Student: The target is a bacterial BFN domain-containing protein: MRILGLIFDPNLNTTVVVLLDPERERVLPIWIGPMEGNAIAIGMEKVATPRPMTHDLMKNFLEQFHVTVSKVVVTDLTDDTFYASVYLGVDGKELALDARPSDAIALAVRMEAPIYCAERVMEAAAELGLLKQRSDFSESEDMKRWLENLNPDDFGKYKM

The starting design is a 77-residue minibinder: SLEDLAKEIKERHKNPDADYAVYVLKFVEFILDDTDPDIESETSEDDDYTYYHIDVKSKGGGGEDRELKVLLRIEKQ

Predicted starting complex, target first:
């Protein structure tokens, strides 16, 4: 998956990271905190900061110990909560660390690691009506119906 | 307008990222409940991507002033 973009809503104090699955032509929104969204944005554009941010420090720490990040995976969607894992390469072994999707993604952009989403997450998201395909939203009655079922107050409902 | 910006992005880029920009901008339009918000956009680039920084302000289509900030990352080619 790739990061297509971020939507910051200061009124609801939320951010949506939008992930794109180009092979299956699907889009997955994940609600996160605004500070976490900012950390992702800085990492994406490689914006110079006066001081290392937390995720920059994490990258530096991993590099000092010669630890690689082979991938990050959005592993589960349970009880309206997204879960993720960071896969580390240490001494020829692979270790998985539990992480918030926001932190996993923020680290992945800095380490240039691939981002994956488990099929069970995509299935759960589809059941919740979160998953959308390329051709649907600008021209279809399905888009209109989907938008009519949403409430702006529900925008922050799936905070990570 | 958001529709005009979506068309510009699609014309500039011919890839799946640009096609999905319409989805993101329609979602922004839905959140704001405003089909004609005030927008400002800026672009930046690296070797692989074009970045759109979009400030969107609603002037009370639903009775509340809202501001959204959108970052889009569109693959070059």
């Amino acid at each position: 998956m790739r990061i297509l973009g971020l939507i910051f809503d200061p009124n609801l104090n939320t951010t949506v990271v939008v992930l794109l699955d180009p092979e299956r032509e699907r889009v997955l929104p994940i609600w996160i905190g605004p500070m976490e969204g900012n950390a992702i944005a800085i990492g994406m554009e490689k914006v110079a900061t006066p001081r290392p941010m937390t995720h920059d420090l994490m990258k530096n720490f991993l590099e000092q110990f010669h630890v690689t990040v082979s991938k990050v995976v959005v592993t589960d969607l349970t009880d309206d909560t997204f879960y993720a894992s960071v896969y580390l390469g240490v001494d020829g072994k692979e270790l998985a660390l539990d992480a918030r999707p926001s932190d996993a993604i923020a680290l992945a952009v800095r380490m240039e690691a691939p981002i994956y989403c488990a099929e069970r997450v995509m299935e759960a998201a589809a059941e919740l009506g979160l998953l959308k395909q390329r051709s649907d939203f600008s021209e279809s009655e399905d888009m209109k119906r989907w938008l009519e079922n949403l409430n702006p107050d529900d925008f922050g409902k799936y905070k990570m | 307008s958001l529709e005009d910006l979506a068309k510009e992005i699609k014309e500039r880029h011919k890839n799946p990222d640009a096609d999905y920009a319409v989805y993101v901008l329609k979602f922004v339009e839905f959140i704001l409940d405003d089909t004609d918000p005030d927008i400002e956009s800026e672009t930046s680039e690296d070797d692989d991507y074009t970045y759109y920084h979009i400030d969107v302000k609603s002037k009370g289509g639903g009775g509340e002033d809202r501001e959204l900030k959108v970052l889009l990352r569109i693959e070059k080619q």

Where do they meet?

Tutor: The binder's third strand pairs with the target's strand from Leu4 to Phe8. Its second helix lies against target Ile7, Leu20, Val27, Phe137 and Leu147, with target Arg2, Asp9, Glu45 and Arg134 offering polar partners. All structures and outcomes here are computed, not measured.

Student: Would swapping the binder's phenylalanine 27 to aspartate, glutamate 67 to tyrosine and lysine 69 to phenylalanine raise or lower predicted binding?

Tutor: Lower it, by a lot. The model cannot place this variant reliably. Phe27 sits against target Ile7, where burying a charge is plausibly costly, though the other swaps may contribute. The start remains our working design.

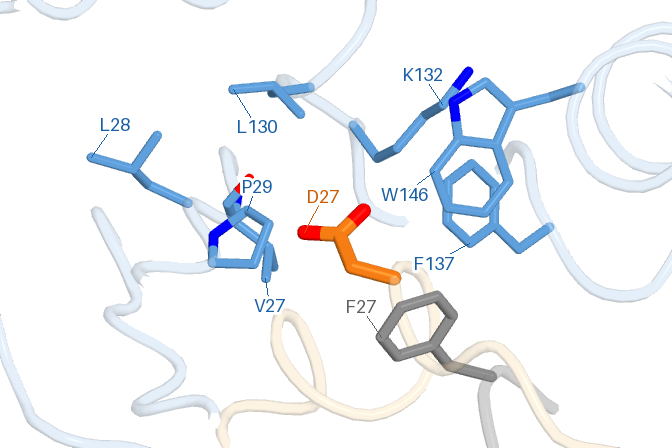
Phenylalanine 27 to aspartate, overlaid on the earlier pose near target Val27, Pro29 and Trp146, with the old side chain gray, the new orange and target residues blue. The close-ups each come from a single predicted structure, whose polar contacts are dashed; a bond that most other predictions lack is treated as absent in the text.

Student: If I introduce arginine 66 to asparagine and leucine 68 to methionine, does predicted binding go down?

Tutor: No, it is expected to hold steady. Asn66 trades a salt bridge with target Asp9 for a hydrogen bond to Asn11, while Met68 touches Asp9 as leucine does. We keep neither.

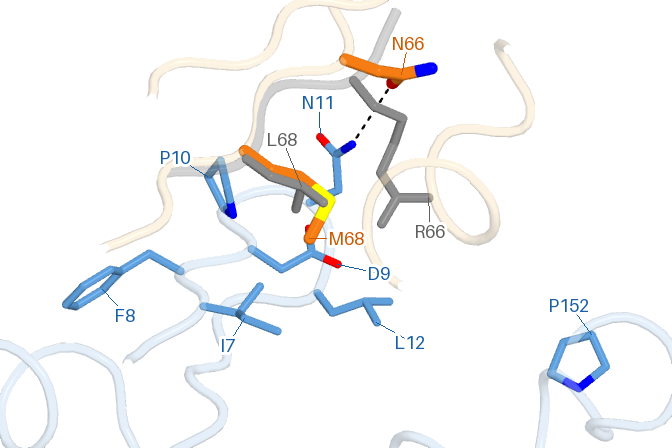
Arginine 66 to asparagine and leucine 68 to methionine, near target Asp9 and Asn11.

Student: Which is predicted to bind more strongly, the working design or one with serine 44 to tyrosine, arginine 73 to alanine and glutamate 75 to histidine?

Tutor: Neither; the predictions look equivalent, so nothing carries forward. The side-chain hydrogen bonds to target Glu45 and Ile3 go, as does Glu75's salt bridge to Arg2. Ala73 still pairs with target Leu4 through its backbone, which may matter more.

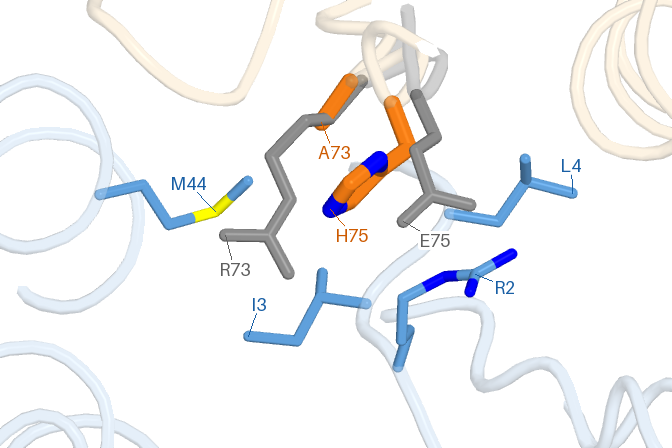
Arginine 73 to alanine and glutamate 75 to histidine, near target Arg2, Leu4 and Met44.

Student: Would tyrosine 20 to phenylalanine, tyrosine 23 to proline and phenylalanine 30 to valine be expected to raise or lower binding?

Tutor: Neither, most likely, and we leave them behind. In the binder's helix, Phe20 loses tyrosine's hydrogen bonds but keeps its packing and adds target Phe137. Pro23 moves off target Val27 toward Met143, and Val30 only grazes Leu147.

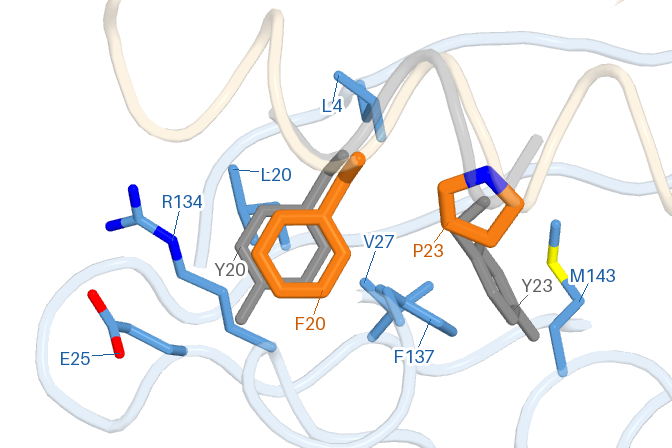
Tyrosine 20 to phenylalanine and tyrosine 23 to proline, near target Leu20, Val27 and Phe137.

Student: With proline 16 to asparagine, phenylalanine 27 to tyrosine and leucine 71 to glutamine, does modelled binding drop?

Tutor: No, it holds in the prediction, so the working design stays. Tyr27 keeps target Ile7 and adds Leu147 and Leu150. Gln71 retains its strand pairing but shifts from target Leu6 and Ala41 to Phe8. Asn16 makes little contact.

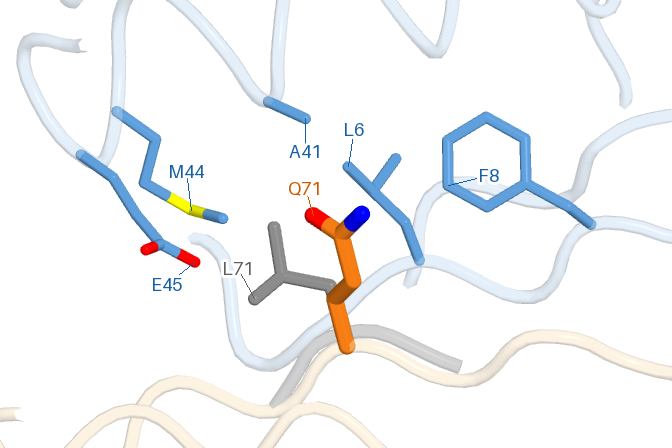
Leucine 71 to glutamine, near target Leu6, Phe8 and Ala41.

Student: How do phenylalanine 30 to tyrosine, histidine 53 to asparagine and arginine 73 to lysine rank against the working design?

Tutor: About level in predicted binding, so none is kept. Each preserves a role: Tyr30 covers target Leu147, Asn53 hydrogen-bonds to Glu45, and Lys73 rests on Met44, though without arginine's bond to Ile3.

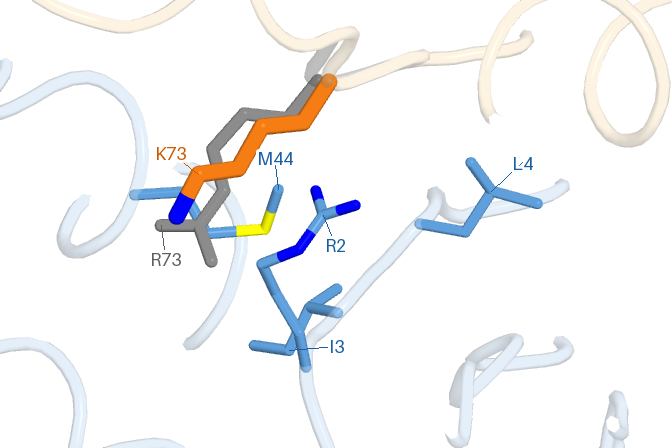
Arginine 73 to lysine, near target Ile3, Leu4 and Met44.

Student: Would proline 16 to valine and lysine 69 to glutamine raise or lower predicted binding?

Tutor: Raise it, most likely. Pro16 hardly reaches the target, whereas Val16 nestles against its Leu20 and Glu25. Gln69 meets target Phe8 as lysine does. The added nonpolar contact may explain the gain, but the swaps come together. Both enter the working design.

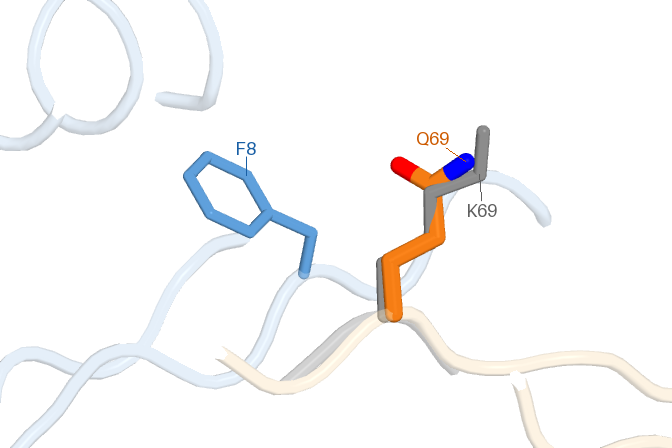
Lysine 69 to glutamine, beside target Phe8.

Student: If I add phenylalanine 27 to leucine, leucine 72 to phenylalanine and glutamate 75 to methionine, does computed binding fall?

Tutor: Yes, it is predicted to drop, so we discard them. Phe27 now spans target Ile7, Trp146, Leu147, Leu150 and Phe155; leucine holds only Trp146 and Leu147, perhaps lacking the reach. Met75 loses the salt bridge to target Arg2, though histidine there is tolerated. Position 72 stays marginal to the interface.

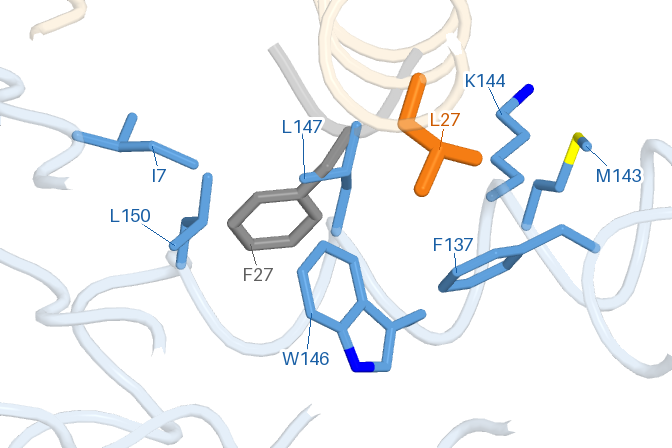
Phenylalanine 27 to leucine, near target Ile7, Trp146 and Leu147.

Student: Does a design with aspartate 17 to valine and valine 28 to alanine outrank the working one?

Tutor: No, their predicted binding looks equivalent, and we keep neither swap. Val17 gives up a salt bridge with target Arg2, suggesting that pairing is dispensable. Position 28 only brushes target Ile7 either way.

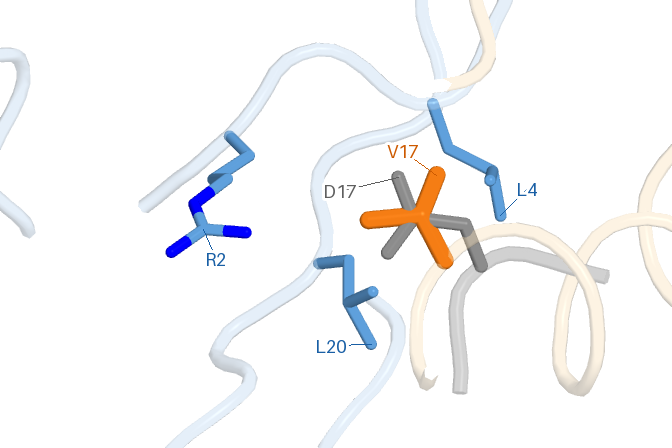
Aspartate 17 to valine, near target Arg2, Leu4 and Leu20.

Student: Would tyrosine 23 to valine, phenylalanine 27 to methionine and threonine 35 to proline be expected to raise or lower binding?

Tutor: Raise it greatly, the model says. Tyr23 hydrogen-bonds to the target backbone at Phe137 and Ser138; Val23 instead tucks against Val27, Lys132, Met143 and Trp146. Flexible Met27 covers less than phenylalanine but still links target Ile7 to Trp146 and Leu147. Pro35 sits in a loop without lasting target contact. The helix may fit this nonpolar patch better, though no swap is isolated. All three join the working design.

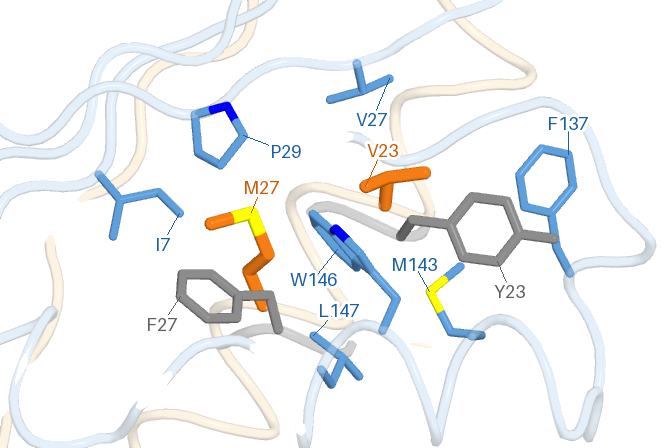
Tyrosine 23 to valine and phenylalanine 27 to methionine, near target Ile7, Val27 and Trp146.

Student: Does predicted binding go down with glutamate 64 to phenylalanine and leucine 68 to alanine?

Tutor: No, it is expected to hold, and we keep neither. Phe64 finds no stable partner, and Ala68 lets go of target Asp9. Hydrophobic bulk seems to matter little at this end of the strand.

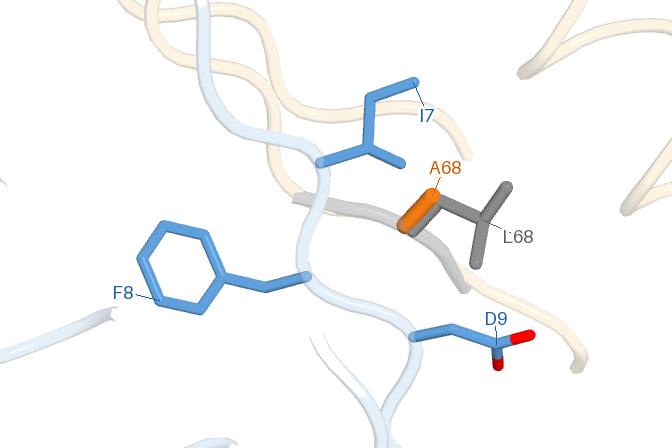
Leucine 68 to alanine, near target Phe8 and Asp9.

Student: Rank phenylalanine 30 to leucine, glutamate 64 to lysine and aspartate 65 to valine against the working design.

Tutor: The working design is predicted to bind more strongly, and stays. Leu30 keeps target Leu147 but exchanges Phe155 for Leu150, Val65 loses a backbone hydrogen bond to target Asn11, and Lys64 has no partner. Since valine at 30 is tolerated, the contacts offer no clear explanation.

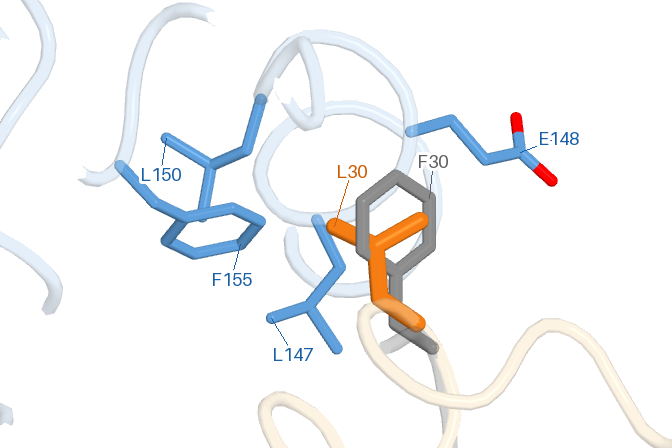
Phenylalanine 30 to leucine, near target Leu147, Leu150 and Phe155.

Student: Would aspartate 17 to asparagine, arginine 66 to histidine and leucine 72 to isoleucine raise or lower modelled binding?

Tutor: Lower it, most likely, so they are dropped. The salt bridges from positions 17 and 66 to target Arg2 and Asp9 both vanish, though His66 hydrogen-bonds to Asp9. Each bridge is expendable in an earlier design, so losing both may be the trouble. Ile72 scarcely meets the target, but could disturb the binder's own packing.

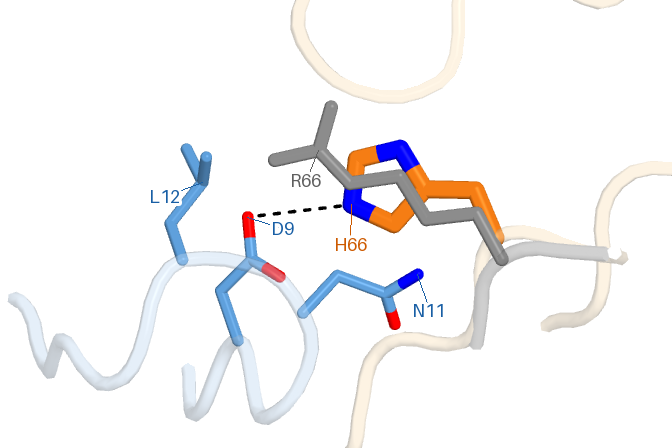
Arginine 66 to histidine, near target Asp9 and Asn11.

Student: If I introduce lysine 7 to arginine, tyrosine 20 to methionine and glycine 61 to proline, is binding expected to go down?

Tutor: No, the prediction goes up. Met20 gives up a hydrogen bond to target Glu25 but keeps the packing on Leu20, Glu25 and Val27, adding Arg26, Arg134 and Phe137. A flexible chain may follow this surface better than a ring. Arg7 and Pro61 lack steady target contact but could help indirectly. The working design takes all three.

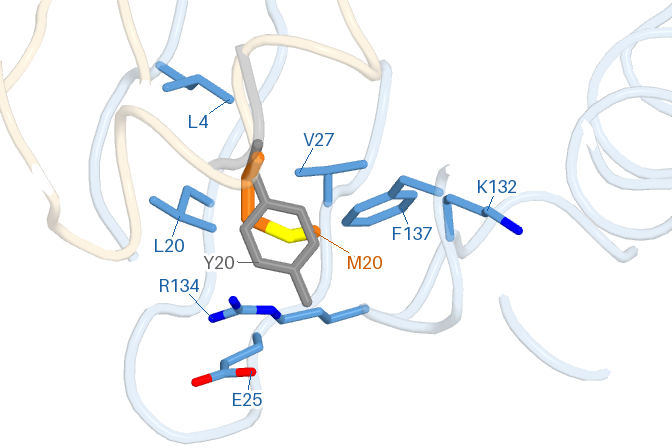
Tyrosine 20 to methionine, near target Leu20, Val27, Arg134 and Phe137.

Student: Which is expected to bind more strongly, that design or one adding lysine 26 to arginine, serine 44 to threonine and aspartate 65 to proline?

Tutor: Neither, by prediction, so nothing changes. Arg26 adds target Phe137 to its Met143 contact, and Thr44 keeps the hydrogen bond to Glu45. Pro65 loses the backbone bond to target Asn11, suggesting that bond is not essential.

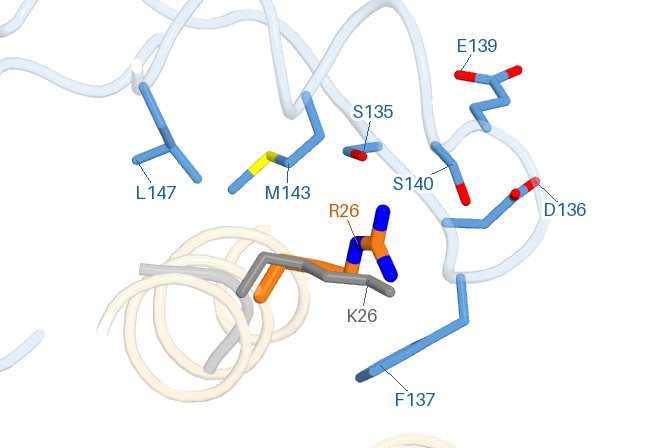
Lysine 26 to arginine, near target Phe137 and Met143.

Student: Would valine 70 to isoleucine, leucine 71 to lysine and glutamate 75 to glutamine raise or lower predicted binding?

Tutor: Lower it, most likely, so we pass. Ile70 gains target Ile7, and Gln75 reduces the Arg2 salt bridge to a hydrogen bond. Lys71 keeps its strand pairing but no longer packs against target Leu6 and Met44. Since neutral glutamine is tolerated there, the charge may be unwelcome. Binder Val23 also loses much of its packing.

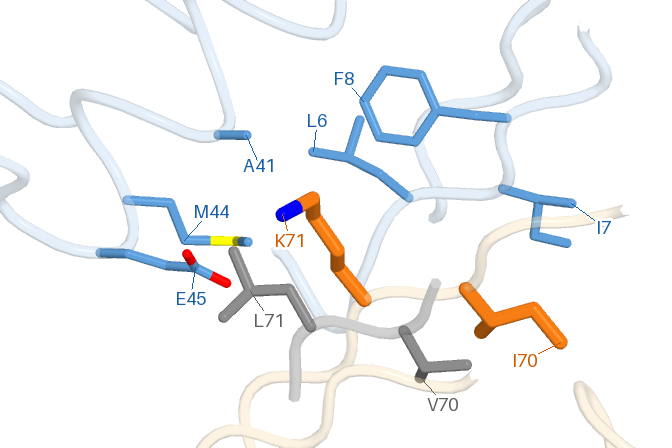
Valine 70 to isoleucine and leucine 71 to lysine, near target Leu6, Ile7 and Met44.

Student: Which design comes out best overall?

Tutor: The one carrying Arg7, Val16, Met20, Val23, Met27, Pro35, Pro61 and Gln69. It is predicted to bind far better than the start, with a confidently modelled interface: SLEDLAREIKERHKNVDADMAVVVLKMVEFILDDPDPDIESETSEDDDYTYYHIDVKSKGPGGEDRELQVLLRIEKQ

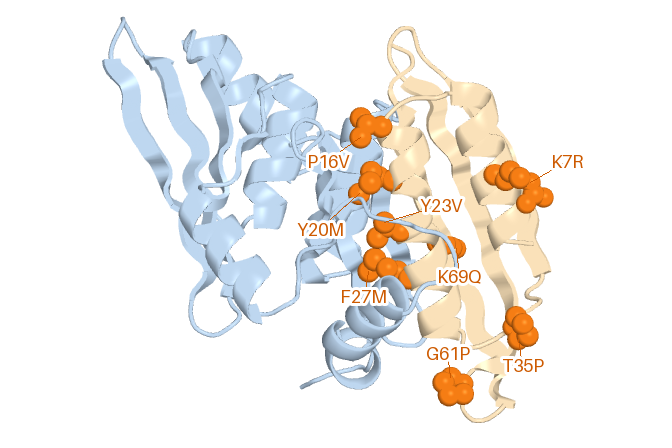
The final complex, with the target pale blue, the binder pale orange and side chains differing from the start as orange spheres.

Student: So what does this target want?

Tutor: The predictions favor a strand whose backbone at positions 69, 71 and 73 pairs with target Phe8, Leu6 and Leu4, beside a helix with a nonpolar face. On that helix they favor valine at 16, methionine at 20 over target Leu20, Val27 and Phe137, valine at 23 against Trp146, and a side chain at 27 that reaches Ile7, such as methionine. These preferences come from grouped swaps, so individual credit is uncertain.

Polar contacts at the rim look more negotiable, but designs losing the bridges from both Asp17 and Arg66, or replacing Leu72, fare worse in the model. The predictions also discourage aspartate or leucine at 27 and lysine at 71, suggesting the target's nonpolar patches want well-fitting, uncharged partners.